# Mutating a minibinder against a bacterial DinB-like protein

The binder covers a surface made largely of loops on a bacterial DinB-like domain-containing protein, where aromatic side chains lie among polar and charged ones. It has 64 residues and meets this surface with three helices and the long loop between helices 2 and 3. Every structure and binding outcome here is computed, with nothing measured.

Target sequence: MYYPILKNNVYVVMTVSQLPYLPEFFDRYITLIPSEATLMSQFEEAKTQMERIRPSLIQFENYRYQPHKWTPKDILQHLIDNERIQSYRALAFARGETASLPGYNENSYAENTLAEGRNMTDLLDEFYLVRESSRVLFDSFSEAQLLREGICSNIKITVLALGFQIIGHQFHHQTVLKERYFQ

Starting binder: MDLEKYYNLSSEQKQFVEQKAFEFVFPEGKGSNNGIEIDPEMTDAMLEVLFEYVSLEDVLKEFN

Here is the predicted structure of the unmutated complex.
Amino acid sequence: MYYPILKNNVYVVMTVSQLPYLPEFFDRYITLIPSEATLMSQFEEAKTQMERIRPSLIQFENYRYQPHKWTPKDILQHLIDNERIQSYRALAFARGETASLPGYNENSYAENTLAEGRNMTDLLDEFYLVRESSRVLFDSFSEAQLLREGICSNIKITVLALGFQIIGHQFHHQTVLKERYFQ
Amino acid sequence: MDLEKYYNLSSEQKQFVEQKAFEFVFPEGKGSNNGIEIDPEMTDAMLEVLFEYVSLEDVLKEFN
Repeated sequence: MYYPILKNNVYVVMTVSQLPYLPEFFDRYITLIPSEATLMSQFEEAKTQMERIRPSLIQFENYRYQPHKWTPKDILQHLIDNERIQSYRALAFARGETASLPGYNENSYAENTLAEGRNMTDLLDEFYLVRESSRVLFDSFSEAQLLREGICSNIKITVLALGFQIIGHQFHHQTVLKERYFQ
Repeated sequence: MDLEKYYNLSSEQKQFVEQKAFEFVFPEGKGSNNGIEIDPEMTDAMLEVLFEYVSLEDVLKEFN
């Protein structure tokens, strides 16, 4: 009998290089992920990276590098909001949704949060709760469901690409935090 | 300059001007359908591109 064929982790090996196409517009986040990295490995990597920067996020929680820019708390709330939206899109398309789903205005959402009145530790707790929910959702999809696609924000995108977008979007904002906020 | 004036606009005016800048930079509407999924850094970049061609004042003439 072929012992390696029976390993449970064979089911969950889907990588950036296995995307049938890079989605327009959202590809700017997905290209931040190594092409051979699996989606599940990147959920774990992204969690580890957020844990590593936690002290700096707390230290600079209310800092703005320019008058009209977000604080790290605004950025954390934005990461949470975006992940909920992308996970809904992934759920809908995996379930066979055929309607085109709308975009959302990131700046308008940020103007309508209460993030300024929250502390970073509560935002991080919510971030990890949402991230774990996303991980469980994407882990529940078959390979066929991961390759299903739909249209959101006028962009054709696969369920798998939405998973990578969540991770790459975090990496994008981490770069902004490191370059502009963490002194 | 026009970018600084942009940030002093009302929320409704800012959304209007943001939409015009997005349409200028992304004319096929990719990444927009009832909202623009860009952060403040990309917003600044788009506005700077738009304002090379039209003034903020001229863009606002279309806002009612």

Each trial is compared with the reference, the best design so far, which is initially the starting binder.

## Trial 1: p.Gln15Tyr/p.Phe22Ile/p.Ile36His

In binder helix 2, Gln15 grazes target Ser108 and Phe22 rests on target Phe25. In the binder's loop, Ile36 shares a backbone hydrogen bond with target Glu106. Given these mutations, predicted binding drops sharply. Tyr15 and His36 meet target Asn105 and Tyr104, but Ile22 has no steady partner and several loop backbone bonds disappear, suggesting a disturbed loop.

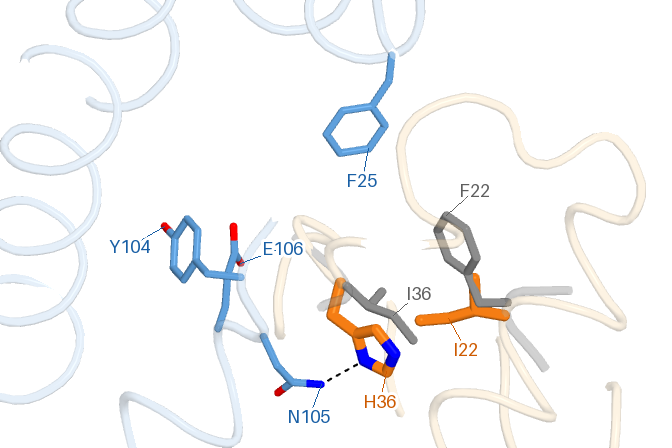
p.Ile36His/p.Phe22Ile, with old side chains gray, new ones orange, and target Phe25, Tyr104, Asn105 and Glu106 blue. Dashes in these pictures mark polar contacts in a single prediction; some don't hold up in repeat predictions, and the text doesn't count them.

## Trial 2: p.Asn33His

Binder loop residue Asn33 lies against target Pro102, Ser153 and Asn154 and shares a backbone bond with target Gly103. The change seems to hurt predicted binding. His33 only brushes target Asn154, and neighboring backbone bonds are lost, so the larger ring probably fits this turn poorly.

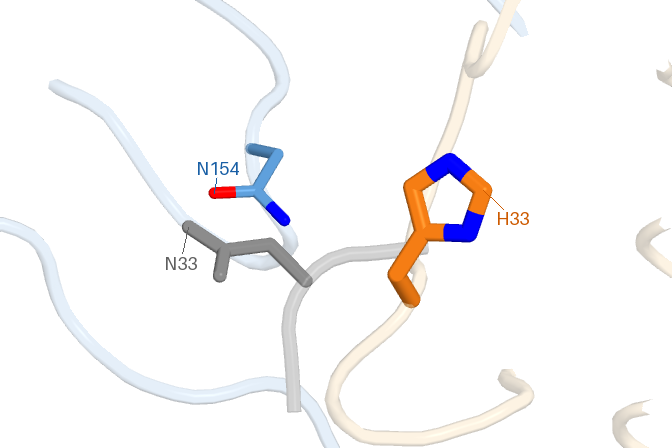
p.Asn33His near target Asn154, with the old binder laid onto the new pose.

## Trial 3: p.Phe26Arg/p.Glu37Asp/p.Glu41Gln

In the binder's loop, Phe26 has no steady contact, while Glu37 nestles among target Phe26, Gly103, Tyr104 and Glu106 and forms a salt bridge with target Arg89. Binder Glu41, in helix 3, hydrogen-bonds to target Tyr65. The combination is predicted to be very unfavorable for binding. No reliable pose emerges, and the individual effects cannot be separated.

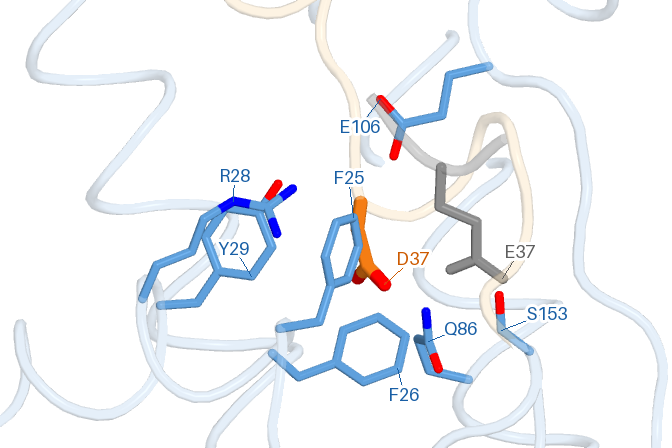
p.Glu37Asp laid onto the earlier pose, near target Phe26, Arg28 and Ser153.

## Trial 4: p.Gln15Phe/p.Glu18Asp/p.Phe22Val

Along binder helix 2, Gln15 skims target Ser108, Glu18 hydrogen-bonds to target Asn105 and Asn107, and Phe22 meets target Phe25. Grafting these mutations onto the reference greatly loosens its predicted grip. Phe15 reaches target Asn105, but Asp18 keeps only faint contacts and Val22 no steady ones. The shorter side chains probably cannot span the gap.

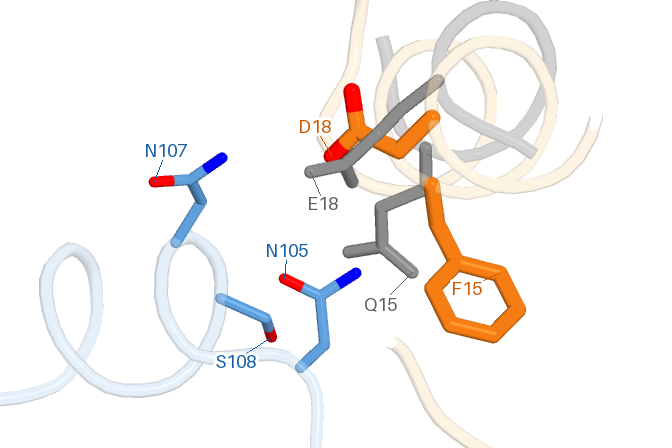
p.Gln15Phe/p.Glu18Asp beside target Asn105, Asn107 and Ser108.

## Trial 5: p.Glu18Lys/p.Asn33Ser/p.Glu37Arg

Binder Glu18 bonds to target Asn105 and Asn107, Asn33 sits against target Pro102, and Glu37 pairs with target Arg89. Predicted binding by the variant trails the reference by far. Its placement is uncertain, and putting a positive charge near target Arg89 is one plausible cause.

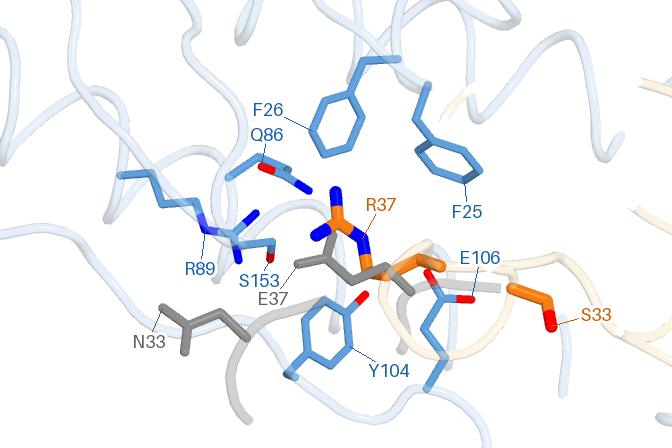
p.Glu37Arg/p.Asn33Ser with target Arg89, Tyr104 and Ser153.

## Trial 6: p.Glu37Asp/p.Pro40Phe/p.Glu41Asp

Binder Glu37 pairs with target Arg89, while Pro40 and Glu41, early in helix 3, touch target Trp70 and Tyr65. With these mutations, modelled binding falls steeply. Yet Asp37 keeps the salt bridge, Phe40 contacts target Trp70, Ile75 and His173, and Asp41 bonds to target His172. Binder Asp39 leaves target Trp70, but the contacts do not clearly explain so large a loss.

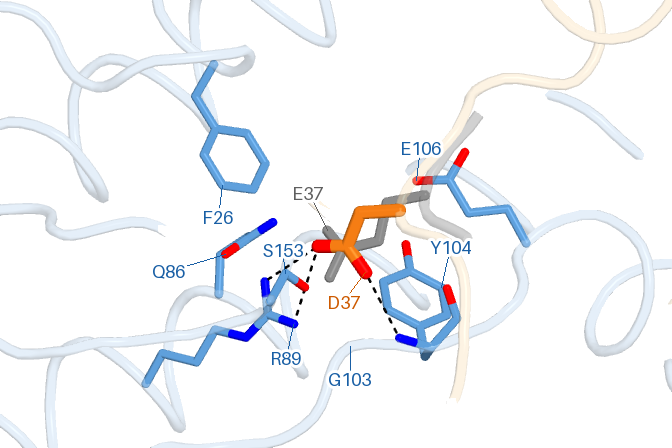
p.Glu37Asp among target Phe26, Arg89, Tyr104 and Ser153.

## Trial 7: p.Glu41Lys

Binder Glu41 hydrogen-bonds to target Tyr65. Reversing its charge seems to hurt predicted binding badly. No dependable pose remains, perhaps because lysine cannot accept that bond and is repelled by nearby target Lys69 and Arg180.

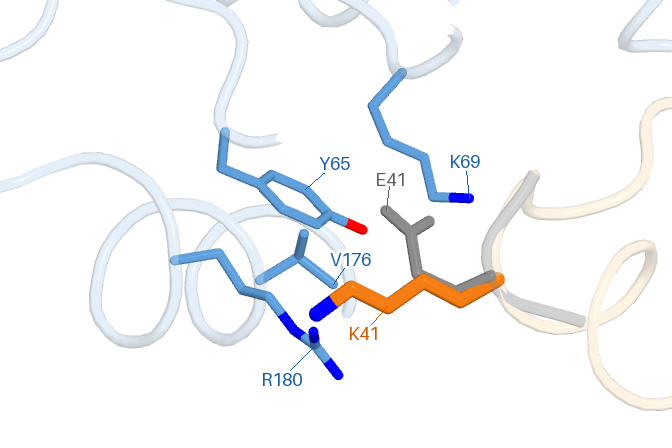
p.Glu41Lys laid onto the earlier pose, near target Tyr65, Lys69 and Arg180.

## Trial 8: p.Glu37Gln

Besides pairing with target Arg89, binder Glu37 hydrogen-bonds to target Ser153 and the backbone of target Tyr104. The mutation is computed to be highly unfavorable for binding, leaving no trustworthy pose. Glutamine keeps the size but loses the charge and swaps an acceptor for a donor, which likely mismatches this pocket.

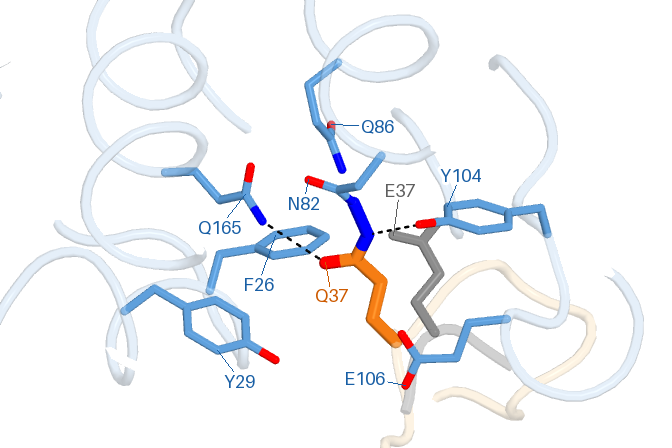
p.Glu37Gln with target Phe26, Gln86, Tyr104 and Glu106.

## Trial 9: p.Ile38Val

Binder loop residue Ile38 leans on target Phe25. Grafting in valine improves the predicted grip, and this variant becomes the reference. Val38 keeps the contact with one carbon fewer, and binder Pro40 now meets target Lys69. The smaller side chain may let the loop settle more easily.

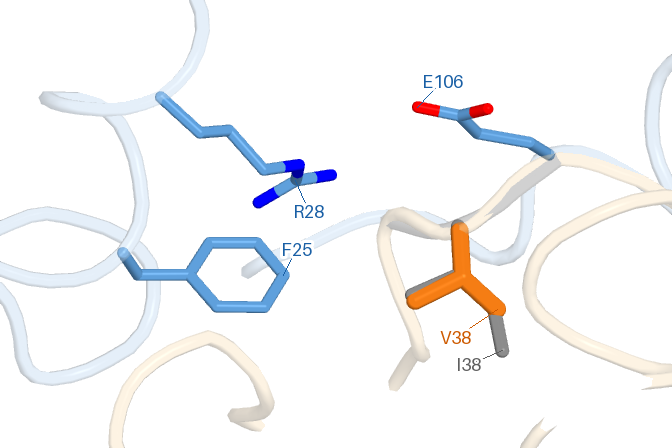
p.Ile38Val beside target Phe25, Arg28 and Glu106.

## Trial 10: p.Glu4Phe/p.Gln15Arg/p.Asn34Gln

Binder Glu4, in helix 1, has no steady contact, Gln15 grazes target Asn105 and Ser108, and loop residue Asn34 brushes target Gly103. Predicted binding by the variant surpasses the reference, so all three mutations are carried forward. Arg15 takes over the salt bridge to target Glu111 from binder Lys14, and binder Tyr7 gains a hydrogen bond to target Lys69. Phe4 and Gln34 add no contacts. The new pairing may contribute, though no mutation is tested alone.

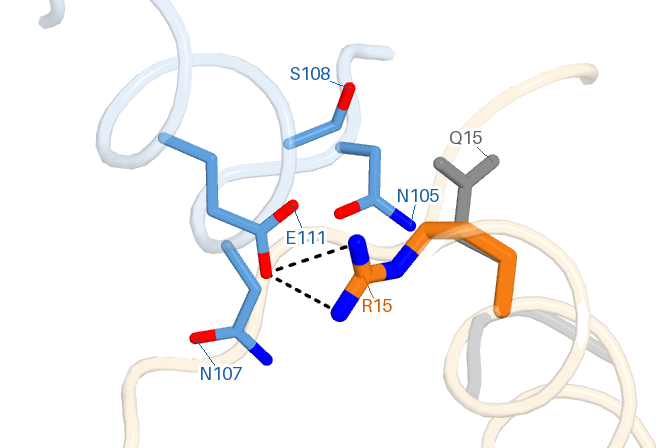
p.Gln15Arg with target Asn105, Ser108 and Glu111.

## Trial 11: p.Ser11Arg/p.Ile36Trp/p.Val38Arg

Binder Ser11, in helix 2, hydrogen-bonds to target Glu111, the Ile36 backbone bonds to target Glu106, and Val38 touches target Phe25. Given these mutations, expected binding drops heavily. The binder has no convincing placement, possibly because the larger side chains crowd the interface.

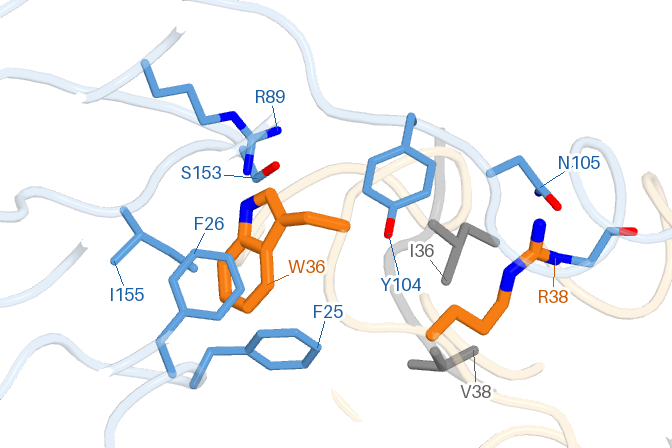
p.Ile36Trp/p.Val38Arg laid onto the earlier pose, near target Phe25, Arg89 and Tyr104.

## Trial 12: p.Glu37Ser

Binder Glu37 reaches past target Phe26 and Tyr104 to target Arg89. The change seems to hurt predicted binding. Ser37 still contacts target Phe26 and Ser153 but loses the salt bridge, the likely cost. The penalty is milder than glutamine's on the earlier reference, perhaps because a small neutral group is easier to accommodate.

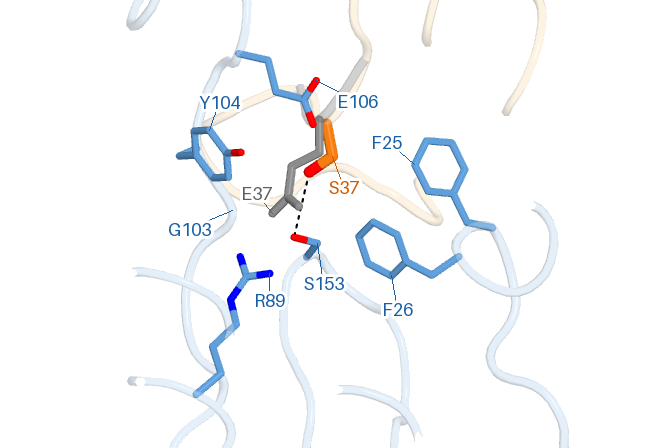
p.Glu37Ser among target Phe26, Arg89 and Ser153.

## Trial 13: p.Gly31Phe/p.Glu37Ser/p.Asp39Gln

In the binder's loop, Gly31 shares a backbone bond with target Ser153, Glu37 pairs with target Arg89, and Asp39 bonds to target His172. This set is strongly unfavorable for predicted binding, and the pose is unresolved. Since p.Glu37Ser alone costs less, one or both of the other mutations probably add harm.

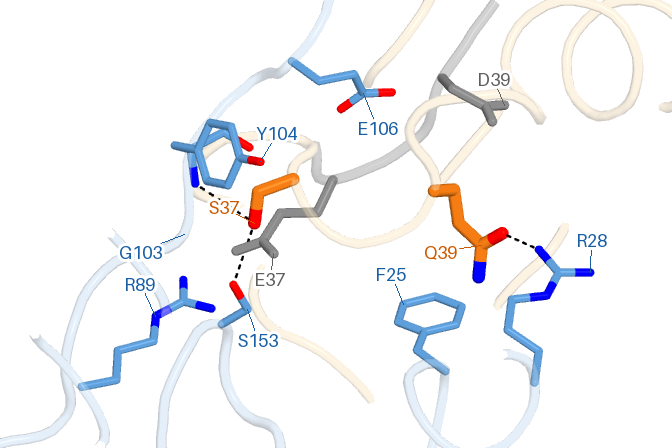
p.Glu37Ser/p.Asp39Gln with target Arg28, Arg89 and Glu106.

## Trial 14: p.Ser11Gly/p.Lys14Tyr/p.Arg15Gly

Binder Ser11, Lys14 and Arg15 all face target Glu111, offering a hydrogen bond, a light touch and a salt bridge. Grafting on these mutations loosens the modelled grip severely. None of the replacements holds a steady contact, and binder Lys30 loses target Glu24. The glycines may also destabilize helix 2.

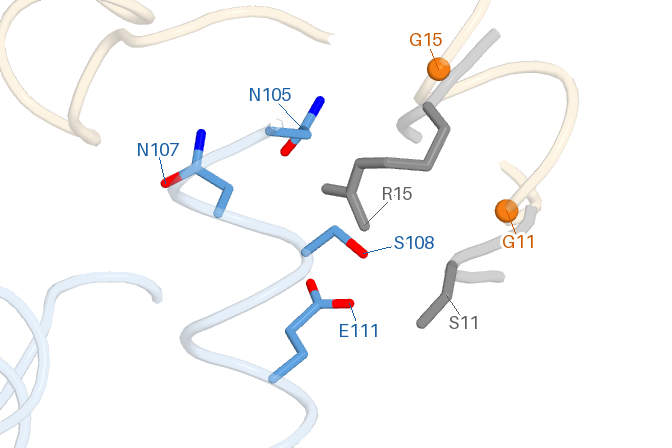
p.Arg15Gly/p.Ser11Gly opposite target Ser108 and Glu111.

## Trial 15: p.Asp39Ile

Binder Asp39 lies against target Trp70 and His173 and hydrogen-bonds to target His172. Computed binding by the variant falls far behind the reference. The pose shifts, leaving Ile39 against only target Glu106. A branched hydrocarbon presumably cannot replace the polar contact with histidine.

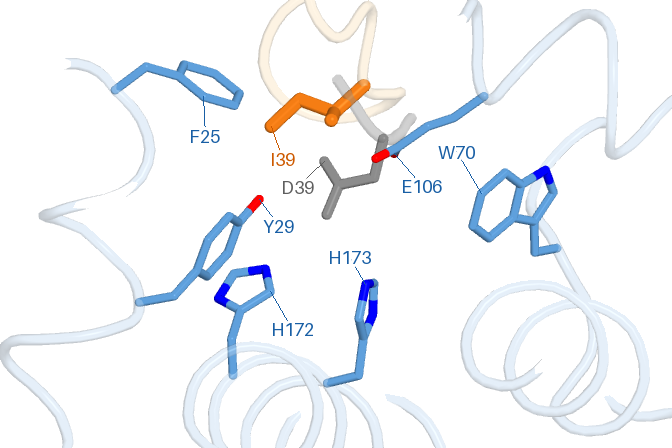
p.Asp39Ile with target Trp70, Glu106, His172 and His173.

## Trial 16: p.Phe22Trp/p.Phe26Ile/p.Glu37Arg

Binder Phe22 now only grazes target Phe25, binder Phe26 rests on that ring, and Glu37 pairs with target Arg89. With these mutations, predicted binding plunges. In a different pose, Trp22 brushes target Gly103, Ile26 meets target Asn154, and Arg37 pairs with target Asp27. This suggests that the original pocket disfavors a positive charge.

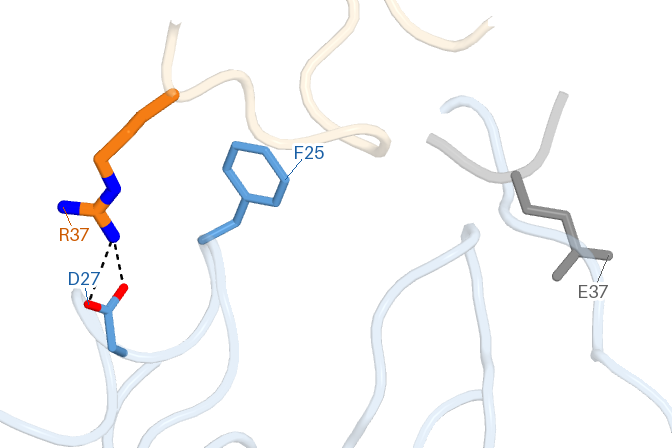
p.Glu37Arg near target Phe25 and Asp27, with the old binder laid onto the new pose.

## Trial 17: p.Val38Ile

Binder Val38 sits against target Phe25. Restoring isoleucine seems to hurt predicted binding. Ile38 still touches that ring, but binder Phe26 no longer does. Together with trial 9, this suggests limited room here.

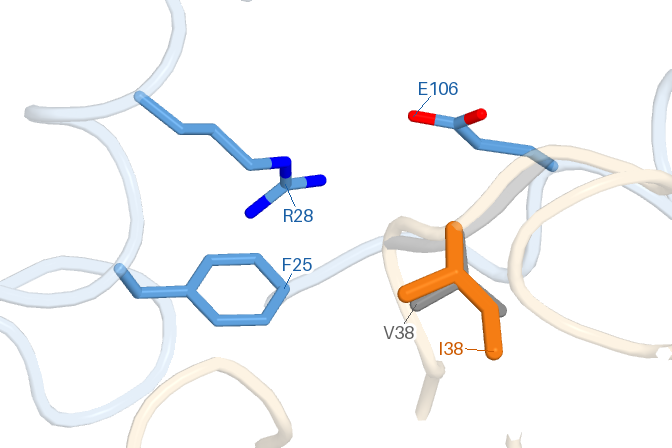
p.Val38Ile beside target Phe25, Arg28 and Glu106.

## Trial 18: p.Glu41Lys

In the current reference, binder Glu41 still bonds to target Tyr65. Lysine is again very unfavorable for predicted binding and yields no reliable pose, consistent with the charge mismatch proposed in trial 7.

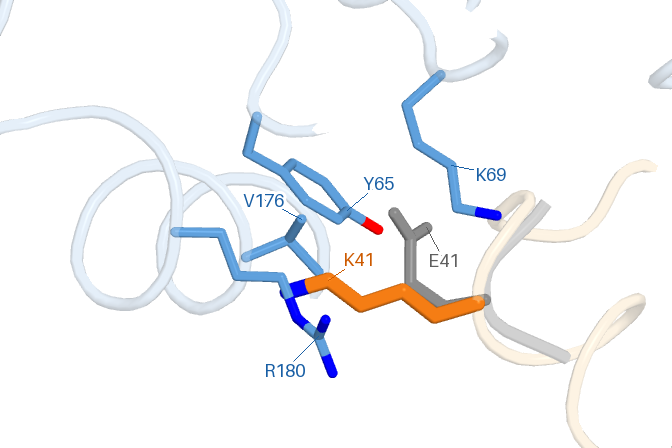
p.Glu41Lys laid onto the earlier pose, beside target Tyr65, Lys69, Val176 and Arg180.

## The design with p.Glu4Phe/p.Gln15Arg/p.Asn34Gln/p.Ile38Val

The best design combines the mutations of trials 9 and 10. It is predicted to bind better than the starting binder, with a confidently modelled interface.

Final binder: MDLFKYYNLSSEQKRFVEQKAFEFVFPEGKGSNQGIEVDPEMTDAMLEVLFEYVSLEDVLKEFN

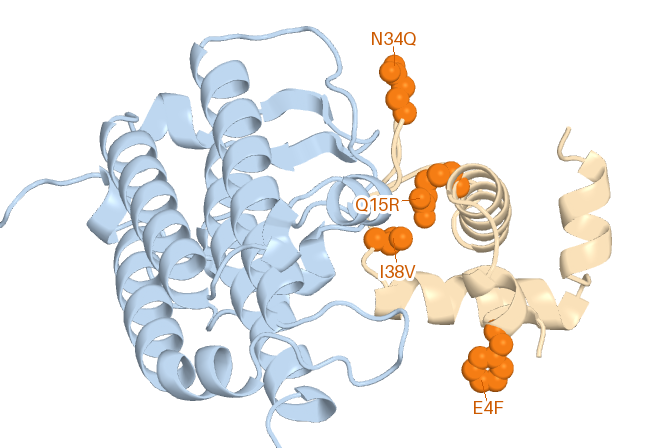
The final complex, with the target pale blue, the binder pale orange and the mutated side chains as orange spheres.

The predictions favor an interface carried by the binder's loop and the start of helix 3. They prefer glutamate at binder position 37 for target Arg89, aspartate at 39 for target His172 and Trp70, and glutamate at 41 for target Tyr65. Compact side chains suit the nearby sites, with valine preferred to isoleucine at 38 and asparagine to histidine at 33.

On helix 2, the favored arrangement has binder Ser11 and Arg15 facing target Glu111, and binder Glu18 reaching target Asn105 and Asn107, although this evidence comes only from combined mutations. The predictions argue against removing or reversing the negative charges at binder positions 37, 39 and 41 and, less certainly, against bulky additions to the loop or glycines in helix 2.